Side-chain requirements of a nanobody designed against phosphinothricin acetyltransferase

The target was phosphinothricin acetyltransferase from Aeromonadales.

Target sequence: MIRKATLDDVASINKIYNHEVINTTVTFDTQPRDESAGIKWFLAHNDSNHPIFVAVIEDLVVGYCSLSPYRFLDAYAQTVEISLYVHKDFRKQGIGRELCRYVLDYAKNRDDIHNIIAVITTDNDKSINLFKSFDFEDGGTIPQTGKKFGKLLSITNLYKII

Starting nanobody, numbered sequentially along the chain: EVQLVESGGGQVETGGSLRLSCQASGSFDLIEVMAWFRQRPGKEREFVATIRKKDNEETYGSSVKGRFTISRDNAKSTVYLQMNSLKPEDTAVYYCYALTDKDDSWGQGTQVTVSS

All structures and effects on binding were computed rather than measured, and reflect how a structure prediction model judged the interface.

Round 1. Y97F removed the hydroxyl from Tyr97, a residue in the binder's CDR3 that lay against target Lys40. The predicted effect was strongly negative, and the starting design remained the current lead. The variant could not be placed reliably on the target. A polar group on this ring may have been useful, although the contacts did not explain so large a loss.

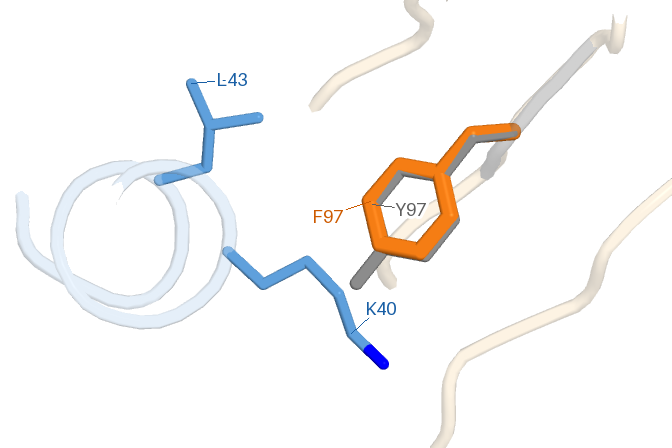
Y97F laid onto the earlier pose, with the old side chain in gray, the new one in orange, and target Lys40 and Leu43 in blue. Each close-up shows one of several predicted models, with close polar atoms joined by dashes; the text follows the consensus of the predictions, so the two can differ.

Round 2. In CDR2, T50Y put an aromatic ring in place of a threonine that touched target Leu43. Computed binding went up, and the variant became the current lead. Tyr50 kept that contact and also reached target Phe42, while binder Arg52 gained a hydrogen bond to the Leu43 backbone. The larger side chain probably covered more of this hydrophobic helix face.

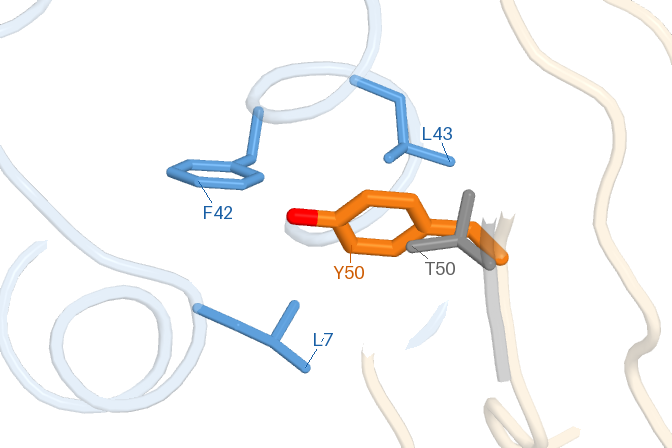
T50Y with target Leu7, Phe42 and Leu43.

Round 3. A35P/Y50V changed Ala35 in CDR1, which grazed target Leu43, and binder Tyr50, which rested on target Phe42 and Leu43. Computed binding went down sharply, and the pair was discarded. No dependable pose emerged. Proline may have disturbed the nanobody's backbone and valine may have covered too little surface, but their effects could not be separated.

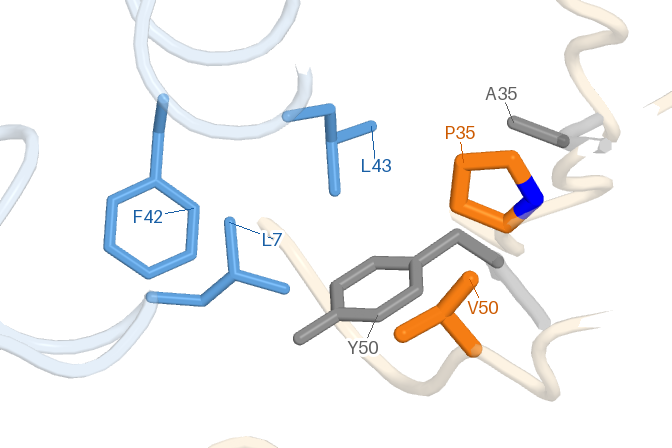
A35P/Y50V with target Leu7, Phe42 and Leu43.

Round 4. Y50V/Y97A removed two binder rings, the first from target Phe42 and Leu43 and the second from target Lys40. The predicted effect was negative, so both tyrosines stayed. Val50 only brushed target Leu7 and Leu43, and Ala97 had no consistent partner. The nanobody shifted, losing the hydrogen bonds from its Arg52 to the target backbone while its Arg45 formed a salt bridge with target Glu35. The smaller side chains apparently could not hold the earlier orientation.

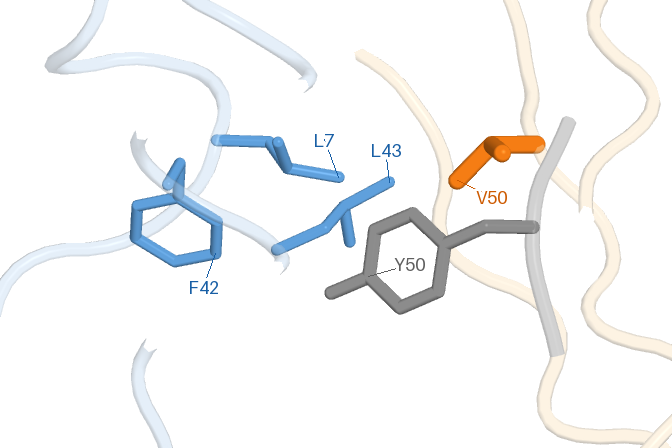
Y50V with target Leu7, Phe42 and Leu43.

Round 5. Y97W/D101L altered two CDR3 residues: Tyr97, which contacted target Lys40, and Asp101, which sat near the similarly charged target Asp74. The predicted effect was positive, and both substitutions joined Tyr50 in the current lead. Trp97 spanned target Lys40 and Leu43, whereas Leu101 only skimmed target Phe72. Binder Tyr50 lost contact with Phe42, and binder Leu99 with Leu43. Broader packing by the indole, relief of charge repulsion, or both could have outweighed those losses.

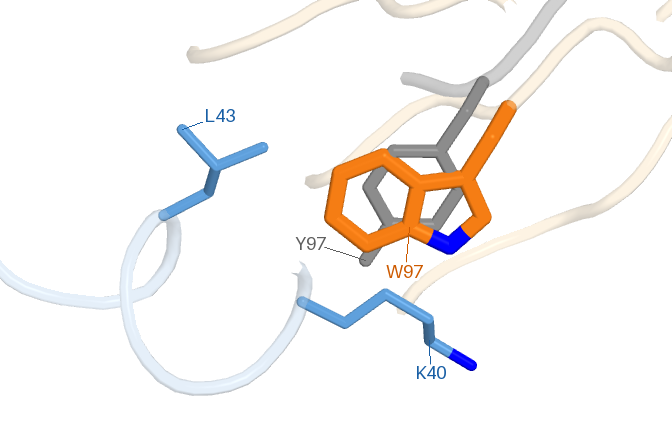
Y97W with target Lys40 and Leu43.

Round 6. Y50I/D104S replaced binder Tyr50, then resting on target Leu43, and Asp104 in CDR3, which formed a salt bridge with target Lys40. Computed binding went down by a wide margin, and neither substitution was kept. In a shifted pose, Ile50 met target Leu7 and Leu43, and Ser104 hydrogen-bonded to target Ser36. Framework residues Phe37 and Phe47 lost their respective contacts with target Ser36 and Ile39. The new interactions seemed a poor exchange for the salt bridge and framework packing.

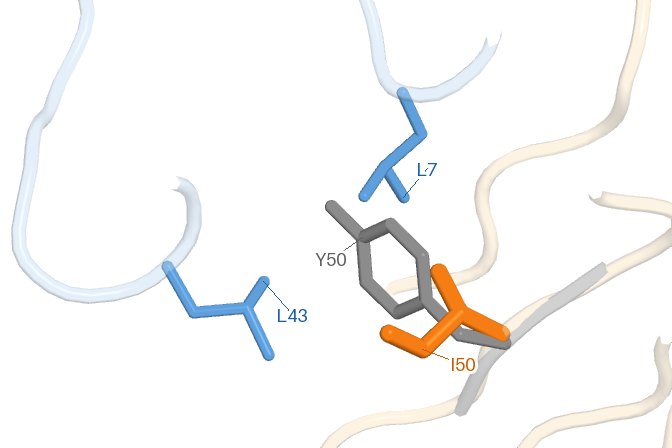
Y50I with target Leu7 and Leu43, the old binder laid onto the new pose.

Round 7. Y50T/R52K exchanged the CDR2 tyrosine lying on target Leu43 and the nearby arginine, which hydrogen-bonded to the backbone of target Leu43 and His45. The pair had a negative predicted effect and was dropped. Thr50 still packed against Leu43, but Lys52 made only marginal contact with the arginine's former partners. Lysine may have been less able than the broad guanidinium group to bridge two backbone sites, though losing the ring could also have contributed.

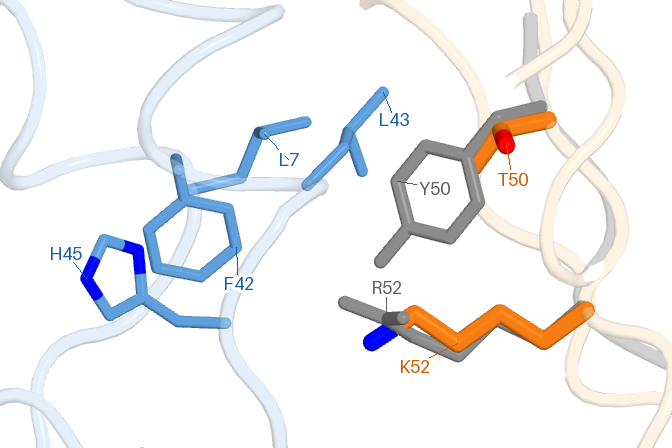
Y50T/R52K with target Leu7, Phe42, Leu43 and His45.

Round 8. Y50T/T59M again removed the tyrosine on target Leu43, this time together with CDR2 Thr59, which touched target Leu7. Computed binding went up, giving a current lead with Thr50, Met59, Trp97 and Leu101. Thr50 maintained the Leu43 contact, and Met59 reached both Leu7 and Phe42 on the target. The long, flexible methionine plausibly supplied hydrophobic coverage that Tyr50 had stopped providing, although it was not tested alone.

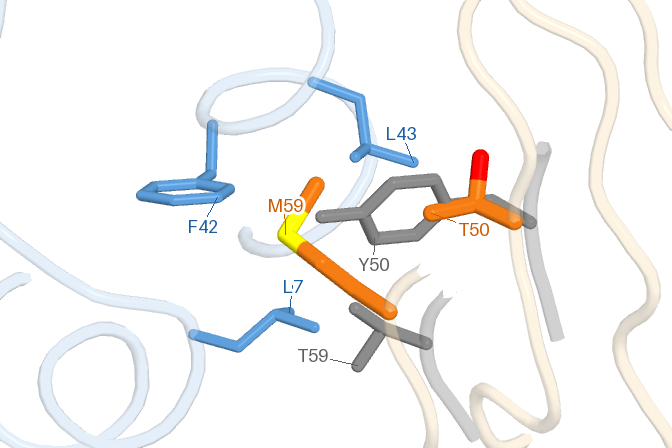
Y50T/T59M with target Leu7, Phe42 and Leu43.

Round 9. L99A trimmed the CDR3 leucine that sat against target Ala44 to a methyl group. The predicted effect was large and negative, and leucine was retained. The variant had no trustworthy placement on the target. Because Ala44 projected so little from its helix, the binder probably needed a longer side chain to meet it.

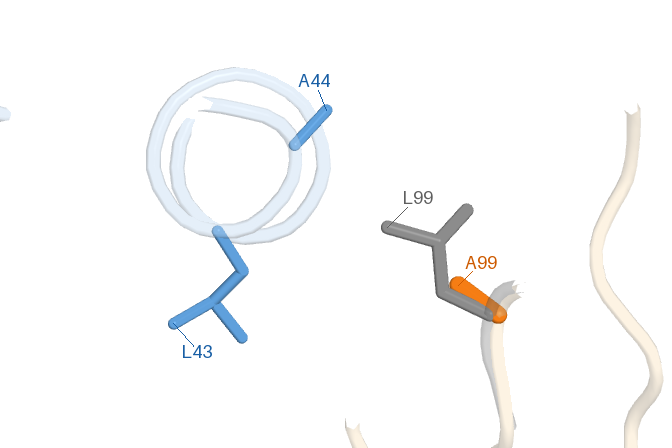
L99A laid onto the earlier pose, with target Leu43 and Ala44.

Round 10. D104S, now made alone, removed the CDR3 carboxylate paired with target Lys40. Computed binding went down, leaving the current lead unchanged. Ser104 found no stable partner on the target. This suggested that the salt bridge contributed in its own right, and that a short, neutral side chain could not replace it.

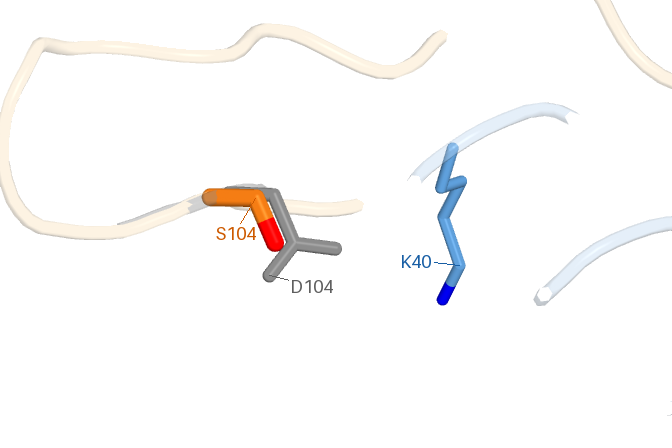
D104S with target Lys40.

Round 11. R52M/D104I put hydrophobic residues in place of binder Arg52, which bonded to the backbone of target Leu43 and His45, and binder Asp104, the partner of target Lys40. The predicted effect was severely negative, and the variant was set aside. The model settled on no reliable pose. Neither new side chain could reproduce the polar interactions, so two anchors were probably lost at once.

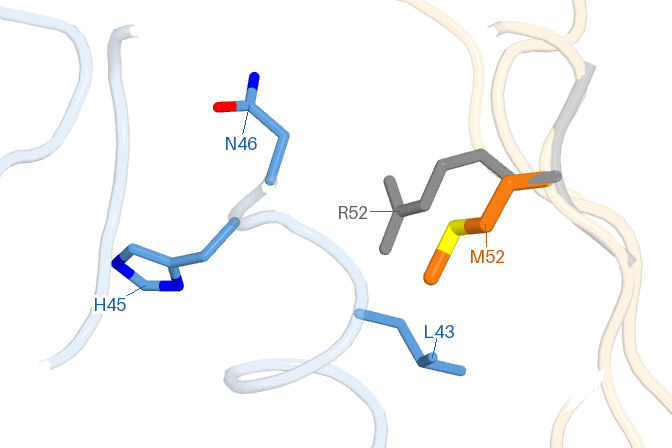
R52M laid onto the earlier pose, with target Leu43, His45 and Asn46.

Round 12. In CDR1, V33S substituted a small polar residue for the valine packed against target Leu43. Computed binding went down steeply, so valine stayed. Ser33 scarcely reached Leu43. The valine's methyl groups likely formed part of a nonpolar enclosure around that leucine, a role poorly suited to a hydroxyl.

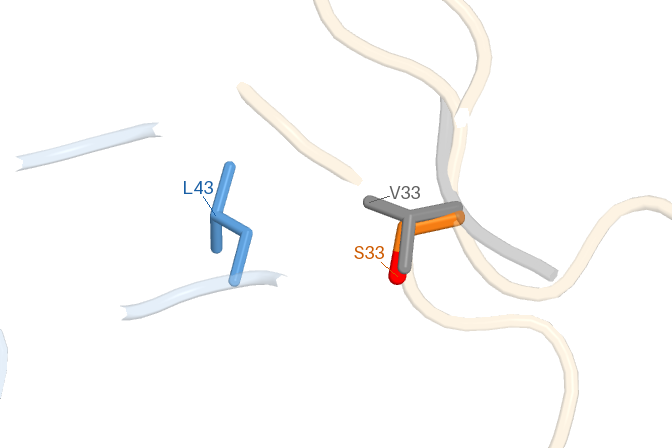
V33S with target Leu43.

Round 13. L99V shortened the CDR3 residue facing target Ala44 while keeping it hydrophobic. A strongly negative predicted effect ruled the substitution out. As with alanine, the complex could not be modelled with confidence. Hydrophobicity alone therefore appeared insufficient, and the reach or shape of leucine seemed to matter.

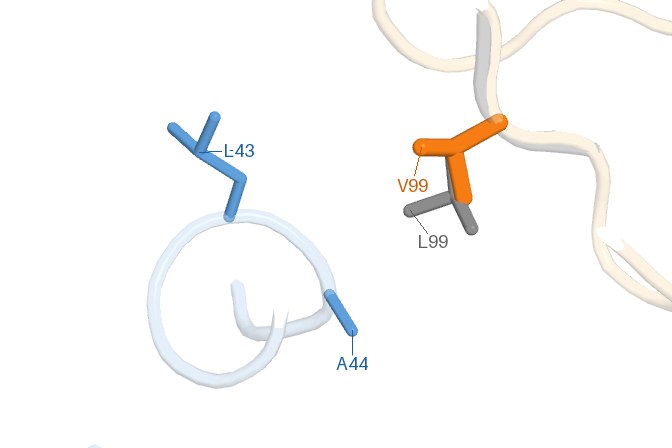
L99V laid onto the earlier pose, with target Leu43 and Ala44.

Round 14. W97Y restored the original CDR3 tyrosine where tryptophan had touched target Lys40 and Leu43. Computed binding went down, and the current lead kept Trp97. Tyr97 contacted Lys40 but not Leu43. Since binder Leu101 was unchanged, this reversal isolated a benefit of tryptophan, probably the extension of its larger ring onto Leu43.

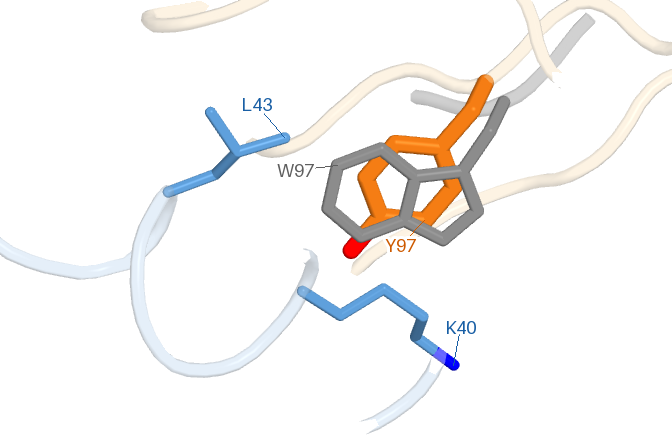
W97Y with target Lys40 and Leu43.

Round 15. L101A shortened the CDR3 leucine that lightly touched target Phe72. The predicted effect was essentially neutral, and Leu101 was carried forward. Alanine made a similarly faint contact with Phe72, so leucine's bulk seemed dispensable. Any benefit of D101L in round 5 had more likely come from removing a negative charge near target Asp74.

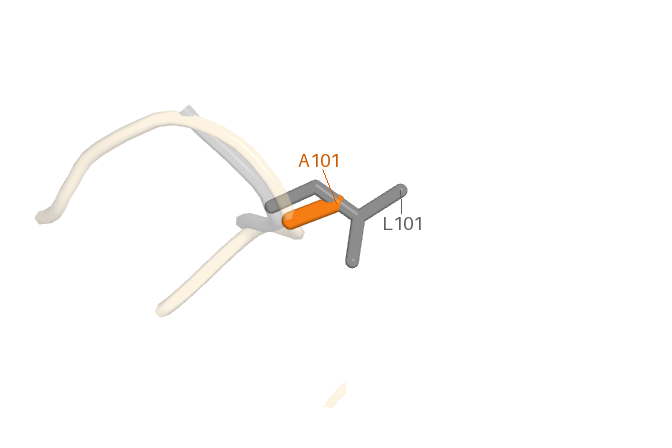
L101A, with no target residue close enough to be drawn.

Round 16. R52K/M59V changed two CDR2 residues, the arginine bonded to the backbone of target Leu43 and His45 and the methionine lying across target Leu7 and Phe42. Computed binding went far down, and the pair was not adopted. Lys52 kept only the His45 hydrogen bond, and Val59 only the Leu7 contact. Binder Phe47 gained contact with target Leu43, while binder Phe37 left target Ser36. Reduced reach at either substituted position could have accounted for the decline.

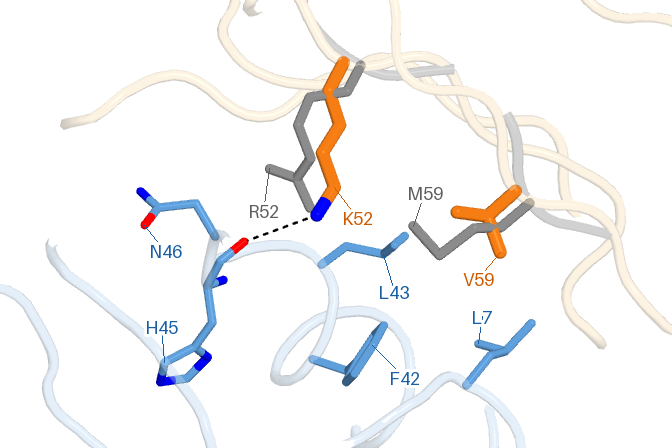
R52K/M59V with target Leu7, Phe42, Leu43, His45 and Asn46.

Round 17. E57W/L99I replaced a CDR2 glutamate near the like charge of target Asp47, along with the CDR3 leucine on target Ala44. The predicted effect was heavily negative, and the current lead stood. Trp57 merely grazed target Phe42, and Ile99 still touched Ala44. Binder Arg52 gained a salt bridge with Asp47 but lost its bond to target His45, and binder Met59 lost Phe42. The bulky tryptophan may have unsettled its neighbours, or isoleucine's branching near the backbone may have fitted poorly.

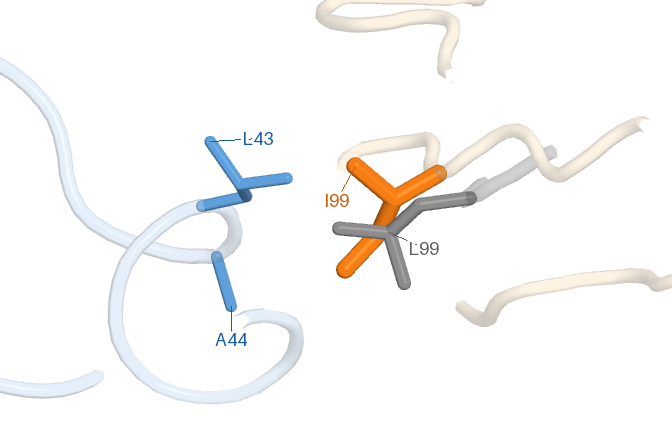
L99I with target Leu43 and Ala44.

Round 18. W97M/L99F removed the CDR3 indole lying on target Lys40 and Leu43 and introduced a ring in place of the leucine on target Ala44. Computed binding went down greatly, and both substitutions were discarded. No credible pose was available to interpret. Methionine may have lacked the necessary flat surface, and phenylalanine may have crowded the helix.

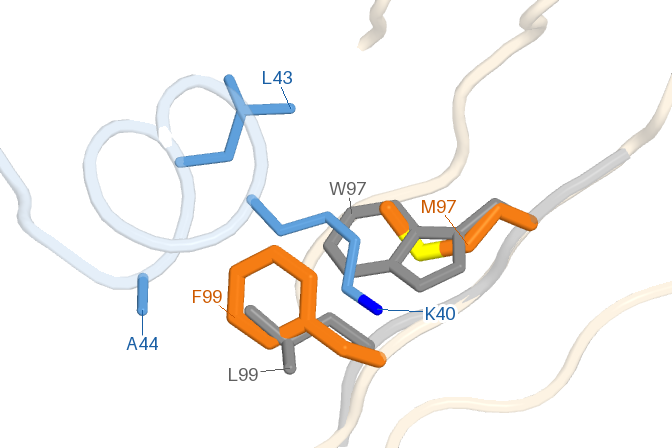
W97M/L99F laid onto the earlier pose, with target Lys40, Leu43 and Ala44.

The best design overall came from round 8 and differed from the start by T59M/Y97W/D101L. Its computed binding was far above that of the starting nanobody, and its interface was predicted with moderate confidence.

Final sequence: EVQLVESGGGQVETGGSLRLSCQASGSFDLIEVMAWFRQRPGKEREFVATIRKKDNEEMYGSSVKGRFTISRDNAKSTVYLQMNSLKPEDTAVYYCWALTLKDDSWGQGTQVTVSS

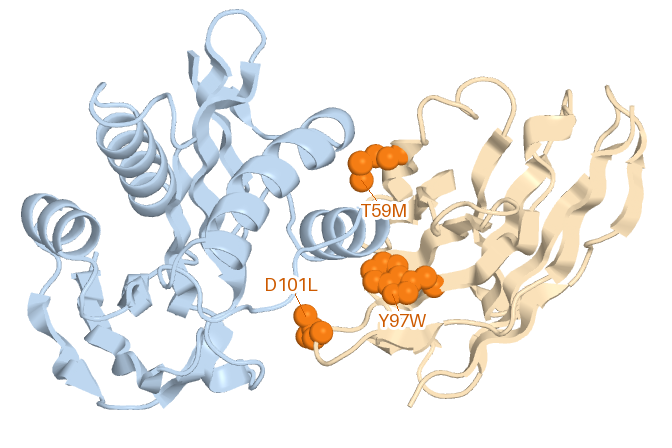
The final complex, with the target in pale blue, the binder in pale orange and the side chains that differ from the start as orange spheres.

Taken together, the predictions favored hydrophobic coverage of the target helix around Leu43. On the binder, this meant nonpolar Val33 and the broad ring of Trp97 against Leu43, and leucine at position 99 against target Ala44. Reaching target Phe42 accompanied gains with either Tyr50 or Met59, and threonine sufficed at position 50 beside the methionine. Framework Phe37, Phe47 and Trp106 added packing but were never varied.

The favored polar anchors were binder Arg52, bonded to the backbone of target Leu43 and His45, and binder Asp104, paired with target Lys40. Position 101 accepted leucine or alanine about equally. The predictions argued against serine at binder position 33, smaller rings at 97 (especially phenylalanine), shorter side chains at 99 and loss of the charge at 104. Replacing Arg52, or putting isoleucine or phenylalanine at 99, was also disfavored, although these were examined only alongside other substitutions.